# Reading an antibody interface on a Lokivirus protein

The target is a putative head-tail joining protein from Lokivirus, possibly just one domain of it. The site lies mostly on its strands, with neighboring loops contributing.

Target sequence: MGQFDRLRNTATRLITKYGEKVRYINVQDGEEVDGKEWERTEPTKTEHIVPVVFLPNKSSIEQLFQMMQNGNVQTGNEVAYVPTLNFTPSLKDIIIRSDGVERRIKAISPIRPNGDAVVVYKMDIQE

Starting antibody Fv: VH: QVQLQQPGAELVKPGASVKLSCKASGYTFTSDDIHWVKQRPGRGLEWIGRINPSSGNTAYNEKFKSKATLQVDKPSSTAYMQLSSLTSEDSAVYYCARYVITSKYATLYWGQGTTLTVSS VL: QAVVTQESALTTSPGETVTLTCRSSTGAVTTDYSPNWVQEKPDHLFTGLIGGMGDRAPGVPARFSGSLIGDKAALTITGGQTEDEAIYFCALSYPGRFVFGGGTKLTVL

In silico complex, binder last:
């Protein structure tokens, strides 16, 4: 186990403890049809329950951990911290919070302390 | 209404292969993955694999990767599962199921199953 | 490989509330899997009931609800009916596959 496996496990544990459970629809991009680069196959979709910490815009990962260590997590609706899971996030993924409203992902920023291993995903959420 | 139609029964000899069909109707065949499930009495349900009808991409339960082959025929809107080297352990009911995921719900829509009997 | 565990059998009475549970050997359901609940009635009649975070499939009666309780998925039948006598399977899904539980035989007396 490398040092970043431990960091990843810690991020997952804290987000699981303090996060909101959401319905997460993973939408894998379609593939190009052989000989028809203008045409794509339909995506495979999978459904997951994912713990997510939602924060106001401009929150950093350091601020996230500080809030969780203090037990005083102030939620928001502009940034989502999503643990690494057994799938790779896509911009076509859909997050449904407890209000039943779809959230679209504007950007996904993998957090890589040393440039190699992803520890957590930061996602910019629209609406 | 039944969207996936399967033959009721198949009788085959040990050592042979069989190709079980699952004909879709009433929806766009390529829009949702087709899953295959095995049921034996008292043994619950075993997931065999799934196929994306649009791309042909498959995933298999490791237990079945050398037994089952999933295919589709888009023009006929039909999914197929071929089972090879049949033994009495392959005698079971086999279901196809359409896995629908929307923002409002997710569910499996099941065919009525094909009873496969492997008998000398 | 993950093992999905369900009660083998439960008994209830008409009008009573009963809860079926579903647990994974690999960890809490909320981090690895999305639960799907399926009902089997006689002659191999399978009906999808509940997915994700308790989202009910179209046409499923409102007495069926799904939830997460601790590290388990739960199916609650509020005010059970005699017609609810069936086998209930939990299926946990994640990228590219399902793992089914052994099923819970619900008897309504």
């Amino acid at each position: 186990m490398g040092q970043f496996d431990r960091l990843r496990n810690t991020a997952t544990r804290l987000i699981t403890k303090y996060g909101e459970k959401v319905r997460y629809i993973n939408v894998q991009d379609g593939e190009e049809v052989d000989g028809k680069e203008w045409e794509r196959t339909e995506p495979t979709k999978t459904e997951h329950i994912v713990p997510v910490v939602f924060l106001p815009n401009k929150s950093s990962i350091e601020q996230l951990f500080q809030m969780m260590q203090n037990g005083n997590v102030q939620t928001g609706n502009e940034v989502a911290y999503v643990p690494t899971l057994n799938f790779t996030p896509s911009l076509k993924d859909i997050i449904i919070r407890s209000d039943g409203v779809e959230r679209r992902i504007k950007a996904i920023s993998p957090i890589r302390p040393n440039g190699d291993a992803v520890v957590v995903y930061k996602m910019d959420i629209q609406e | 209404q039944v969207q996936l139609q399967q033959p009721g029964a198949e009788l085959v000899k040990p050592g042979a292969s069989v190709k079980l069909s699952c004909k879709a109707s009433g929806y766009t065949f390529t829009s949702d993955d087709i899953h295959w499930v095995k049921q034996r009495p008292g043994r619950g349900l075993e997931w065999i694999g799934r196929i994306n009808p649009s791309s042909g991409n498959t995933a298999y339960n490791e237990k079945f990767k050398s037994k089952a082959t999933l295919q589709v025929d888009k023009p006929s809107s039909t999914a197929y599962m071929q089972l090879s080297s049949l033994t009495s352990e392959d005698s079971a009911v086999y279901y196809c199921a359409r896995y629908v995921i929307t923002s409002k719900y997710a569910t499996l829509y099941w065919g009525q199953g094909t009873t496969l009997t492997v008998s000398s | 490989q993950a093992v999905v565990t369900q009660e083998s059998a439960l008994t209830t009475s008409p009008g009573e509330t009963v809860t079926l549970t579903c647990r994974s050997s690999t960890g809490a359901v909320t981090t690895d899997y999305s639960p799907n609940w399926v009902q089997e009635k006689p002659d191999h009649l399978f009906t999808g009931l509940i997915g994700g975070m308790g989202d009910r499939a179209p046409g499923v009666p409102a007495r069926f609800s799904g939830s997460l309780i601790g590290d388990k998925a739960a199916l609650t039948i509020t005010g059970g009916q005699t017609e609810d006598e069936a086998i209930y399977f939990c299926a946990l899904s994640y990228p590219g596959r399902f793992v089914f539980g052994g099923g819970t035989k619900l008897t309504v007396l």

H: and L: mark the antibody's heavy and light chains, numbered sequentially along each; unprefixed residues belong to the target. All structures and changes in binding here are predictions, not measurements. Each candidate is compared with the baseline, the best design so far.

## 1. H:T102Y + L:D32Q

H:Thr102 in CDR-H3 hydrogen-bonds to Arg23 through its backbone, while L:Asp32 in CDR-L1 grazes Asn86. What do a ring and a longer amide do here?

Result: The candidate ranks lower and cannot be placed reliably. Tyrosine may disturb the loop beside Arg23, but either mutation could be responsible.

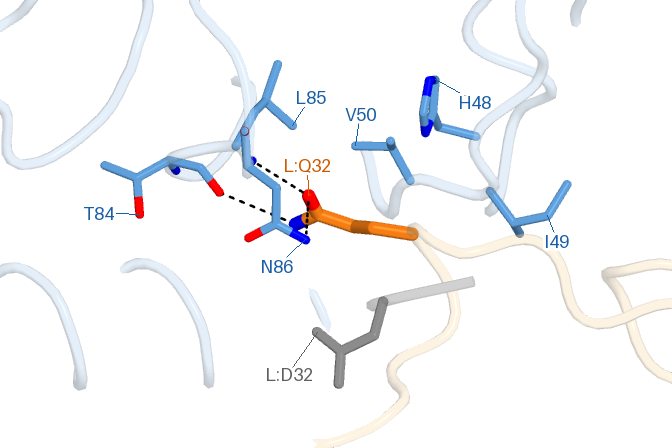
L:D32Q near His48, Ile49 and Asn86, with the old side chain gray, the new one orange and target residues blue. Only one of the repeated predictions is pictured each time, with dashes for its possible hydrogen bonds; some don't hold up in repeat predictions, and the text doesn't count them.

## 2. H:K104A + L:G52Q

H:Lys104 in CDR-H3 only brushes Arg23, and the backbone of L:Gly52 in CDR-L2 bonds to Glu47. What follows from trimming one and enlarging the other?

Result: This pair scores far below the baseline, with no dependable binding geometry. Glutamine may not fit where glycine approaches so closely, though losing lysine could also matter.

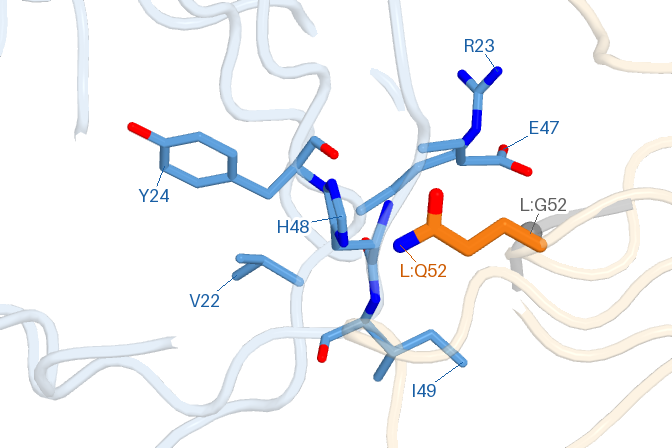
L:G52Q overlaid on the baseline pose, near Arg23, Glu47 and Ile49.

## 3. L:T31Q + L:S34Y

In CDR-L1, L:Thr31 lightly touches Ile49, Pro51 and Leu85. L:Ser34 hydrogen-bonds to Glu47 and rests against it and His48. How do larger side chains fare?

Result: The modelled interface deteriorates sharply, leaving the pose uncertain. Crowding against the target strand is a plausible cause.

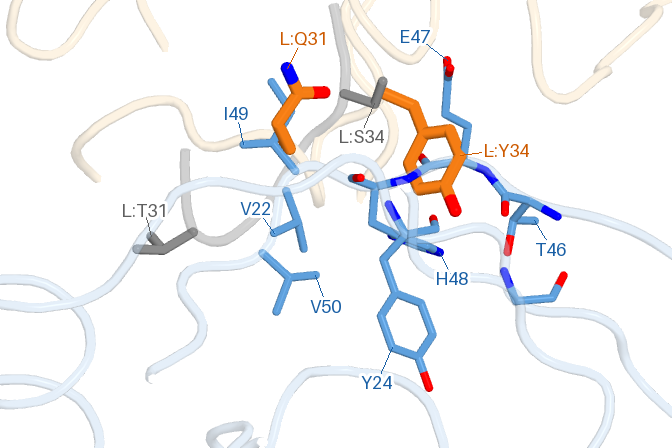
L:T31Q + L:S34Y overlaid on the baseline pose, near Glu47, His48 and Ile49.

## 4. H:N52I + H:I101Q

H:Asn52 in CDR-H2 bonds to Thr44 and the Glu42 backbone. H:Ile101 in CDR-H3 lies against Ile25, Lys45 and Thr46. What happens when polar and nonpolar character trade places?

Result: The exchange is computed to be strongly unfavorable, and no reliable pose emerges. Isoleucine cannot make asparagine's side-chain hydrogen bonds, and glutamine probably suits Ile25 poorly.

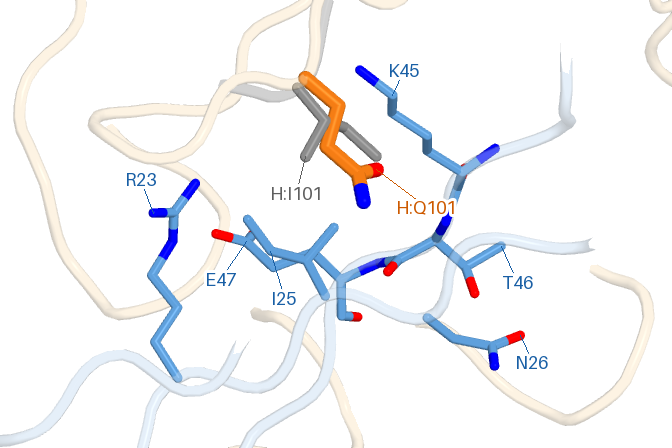
H:I101Q overlaid on the baseline pose, near Ile25, Lys45 and Thr46.

## 5. H:A106S + L:P35V

H:Ala106 in CDR-H3 makes glancing contact with Arg23 and Glu47, while L:Pro35 in CDR-L1 leans on Ile49. What comes of adding a hydroxyl and replacing proline?

Result: The candidate ranks higher and becomes the baseline. H:Ser106 and the unchanged H:Tyr99 now hydrogen-bond to Glu47. L:Val35 has no consistent contact, but L:Ser34 shifts from His48 to Ile49. H:Asn52 loses its Glu42 bond, and H:Ser55 leaves Thr41. Hydroxyl donors around the Glu47 carboxylate probably outweigh these losses, although neither mutation is tested alone.

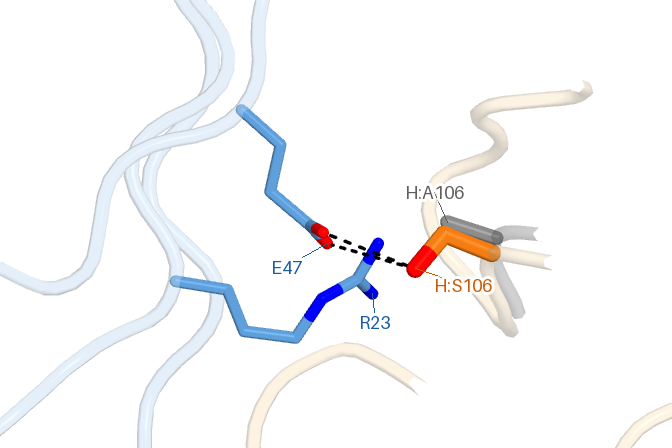
H:A106S with Arg23 and Glu47.

## 6. H:I101E + H:S106D

H:Ile101 now contacts Ile25, Thr46 and Glu47, and its backbone bonds to Lys45. H:Ser106 bonds to Glu47. How does the site respond to acids at both positions?

Result: They are expected to hurt considerably, and the pose is unresolved. Both would put negative charge near Glu47, making repulsion a likely contributor.

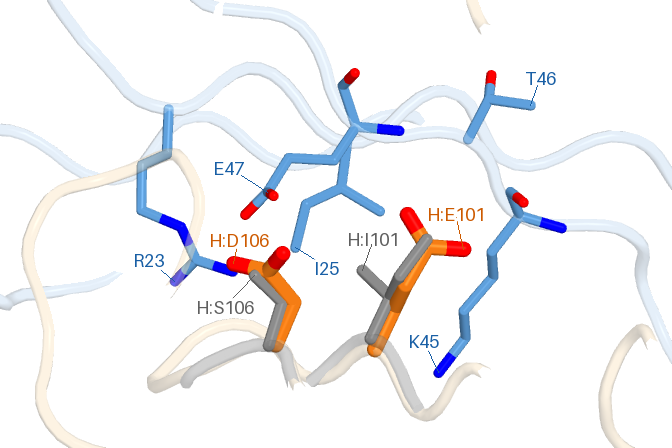
H:I101E + H:S106D overlaid on the baseline pose, near Ile25, Lys45 and Glu47.

## 7. H:S55Y + L:S34R

H:Ser55 in CDR-H2 skims Glu31, while L:Ser34 bonds to Glu47 and touches Ile49. What is the effect of tyrosine and arginine near these glutamates?

Result: The candidate ranks much lower, without a trustworthy pose. Arginine could complement Glu47 in charge, but like tyrosine at L:34 it may be too large. The role of H:S55Y remains unknown.

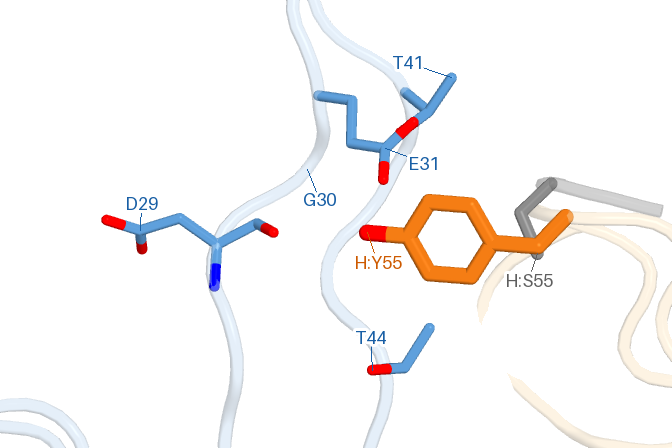
H:S55Y near Glu31, Thr41 and Thr44.

## 8. H:K104W + L:M53W

H:Lys104 has marginal contact with Arg23. L:Met53 in CDR-L2 nestles against Lys21, Arg23 and Ile49. How does tryptophan fare in both places?

Result: The design scores well below the baseline and has no clear placement. A rigid indole may fit less readily than flexible methionine. Both candidates that replace H:Lys104 fall sharply, which its scant contact does not explain.

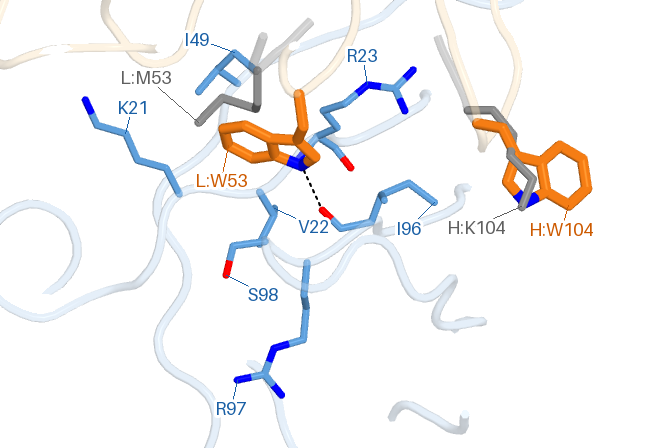
H:K104W + L:M53W near Lys21, Arg23, Ile49 and Ile96.

## 9. L:D32G + L:Y94H

Neither L:Asp32 nor L:Tyr94, in CDR-L3, holds a consistent target contact in this baseline. What does shrinking them do?

Result: The modelled interface improves, and both mutations are carried forward. The L:Gly32 backbone bonds to His48, and both L:Gly32 and L:Tyr33 pair backbone to backbone with Ile49. L:His94 just reaches Asn86. L:Thr30 meets Lys21, L:Ser34 shifts from Ile49 toward Glu47, and L:Asp55 loses its salt bridge with Arg23. Glycine plausibly lets the loop settle against the strand, as the earlier glutamine may not, though histidine could contribute too.

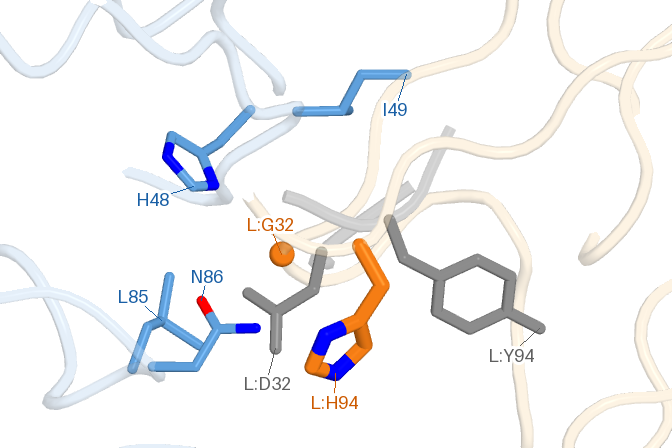
L:D32G + L:Y94H with His48, Ile49 and Asn86.

## 10. H:S54F + H:I101L

H:Ser54 in CDR-H2 sits against Glu42 and bonds to its backbone. H:Ile101 contacts Ile25 and Lys45 through Glu47. What do phenylalanine and leucine bring?

Result: The pair is computed to be markedly unfavorable, with no credible pose. Phenylalanine lacks serine's hydroxyl, and leucine branches differently from isoleucine, so either hydrogen bonding or shape could be at fault.

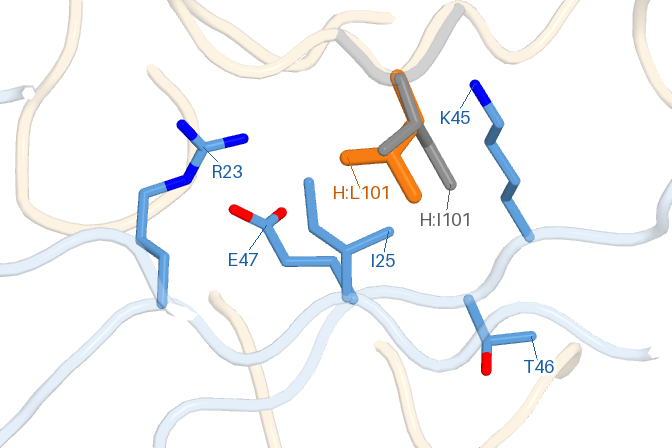
H:I101L near Ile25, Lys45, Thr46 and Glu47.

## 11. H:S54R + H:S106I

H:Ser54 bonds to the Glu42 backbone, and H:Ser106 to Glu47. How do a long cation and a branched hydrocarbon compare?

Result: This candidate ranks far lower, and its placement is doubtful. Isoleucine offers Glu47 no side-chain donor, while arginine, like phenylalanine, may overfill H:54.

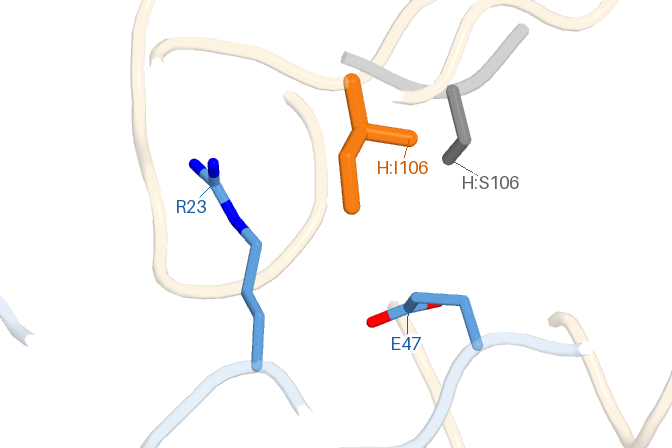
H:S106I with Arg23 and Glu47.

## 12. H:N57Y + H:S106Y

H:Asn57 in CDR-H2 hydrogen-bonds to Glu31, as H:Ser106 does to Glu47. Can tyrosine hydroxyls fill these roles?

Result: The mutations are expected to hurt badly, and no firm pose is found. Tyrosine holds its hydroxyl much farther from the backbone, probably beyond the useful position.

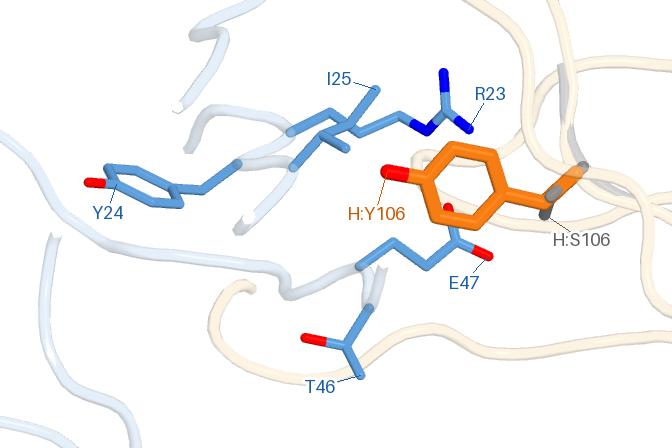
H:S106Y overlaid on the baseline pose, near Arg23, Ile25 and Glu47.

## 13. H:T30D + H:S55Q

H:Thr30 in CDR-H1 grazes Glu42, and H:Ser55 again rests on Thr41. What do an acid and an amide change along this target loop?

Result: The candidate scores below the baseline. H:Gln55 contacts Thr41 and Thr44 and bonds to the Glu42 backbone, while L:Asp55 regains its Arg23 salt bridge. However, H:Asp30 presses against the like-charged Glu42, and the bonds from H:Asn52 to Thr44 and H:Tyr105 to Arg23 disappear. Repulsion and lost bonds seem to outweigh the gains.

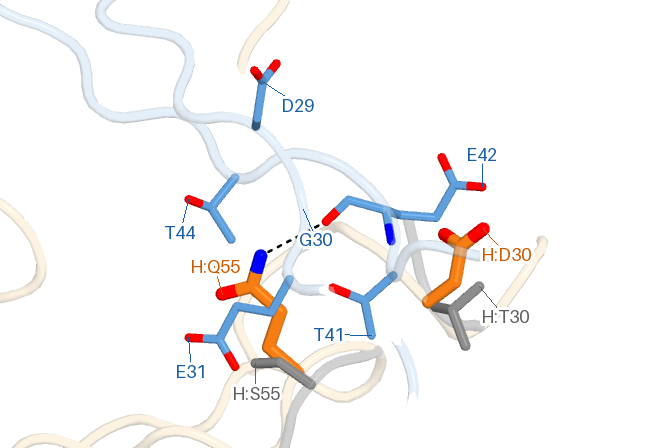
H:T30D + H:S55Q with Thr41, Glu42 and Thr44.

## 14. H:S103T + L:G96N

H:Ser103 in CDR-H3 bonds to Glu102, touches Ile96 and reaches Arg23 with a backbone hydrogen bond. L:Gly96 in CDR-L3 brushes Thr46. What follows from adding a methyl and an amide side chain?

Result: The pair is computed to be favorable and is kept. H:Thr103 preserves the hydrogen bonds and lies against Ile94 and Glu102 instead of Ile96. L:Asn96 still only brushes Thr46, but neighboring L:Pro95 now rests on it. Threonine probably adds nonpolar contact while retaining the hydroxyl, though the two mutations' effects cannot be separated.

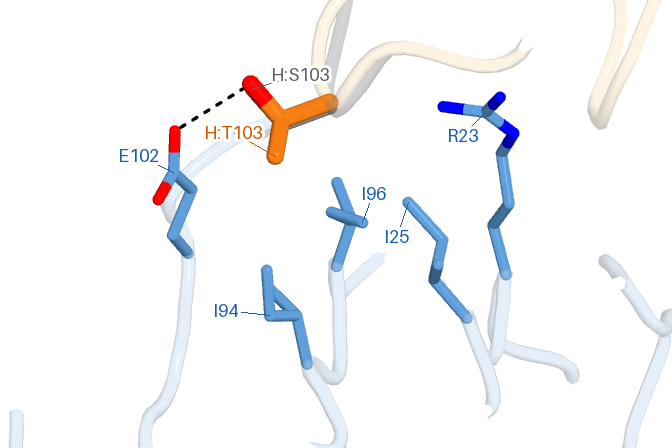
H:S103T with Arg23, Ile94, Ile96 and Glu102.

## The resulting design

Candidate 14 is the best overall, carrying H:S103T + H:A106S + L:D32G + L:P35V + L:Y94H + L:G96N. It ranks far above the start, with moderate confidence in its predicted interface. In this model, L:Val35 contacts Ile49 and L:His94 hydrogen-bonds to Asn86.

Final sequence: VH: QVQLQQPGAELVKPGASVKLSCKASGYTFTSDDIHWVKQRPGRGLEWIGRINPSSGNTAYNEKFKSKATLQVDKPSSTAYMQLSSLTSEDSAVYYCARYVITTKYSTLYWGQGTTLTVSS VL: QAVVTQESALTTSPGETVTLTCRSSTGAVTTGYSVNWVQEKPDHLFTGLIGGMGDRAPGVPARFSGSLIGDKAALTITGGQTEDEAIYFCALSHPNRFVFGGGTKLTVL

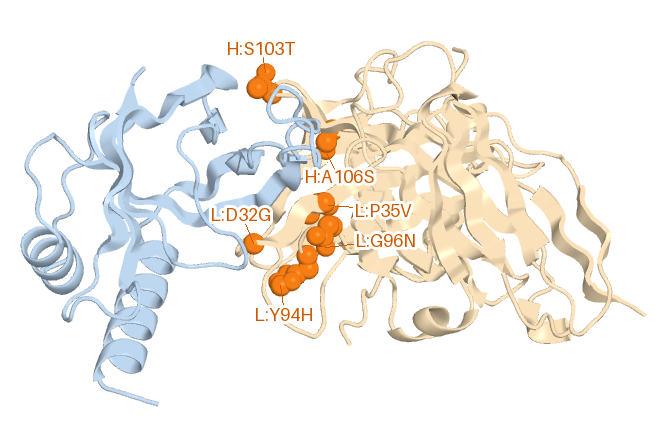
The final complex, with the target pale blue, the antibody pale orange and side chains that differ from the start as orange spheres.

## What this target wants

The predictions favor an interface centered on Arg23 and the strand from Lys45 to Ile49. Arg23 takes backbone hydrogen bonds from H:Thr102, H:Thr103 and H:Tyr105. Glu47 suits well-placed hydroxyls from H:Tyr99 and the small H:Ser106, while threonine at H:103 serves both Glu102 and Ile94.

Nonpolar contact comes from H:Ile101 against Ile25, and from L:Val35, L:Met53 and framework L:Leu68 around Ile49. Glycine at L:32 appears to allow backbone pairing with Ile49. At the edges, H:Ser54 supplies a small donor for the Glu42 backbone, and L:His94 and L:Pro95 meet Asn86.

The predictions argue against acids near Glu42 or Glu47, bulky replacements at H:54, H:106, L:34 or L:52, and giving up H:Ile101. Because all mutations come in pairs, these positional preferences remain inferences.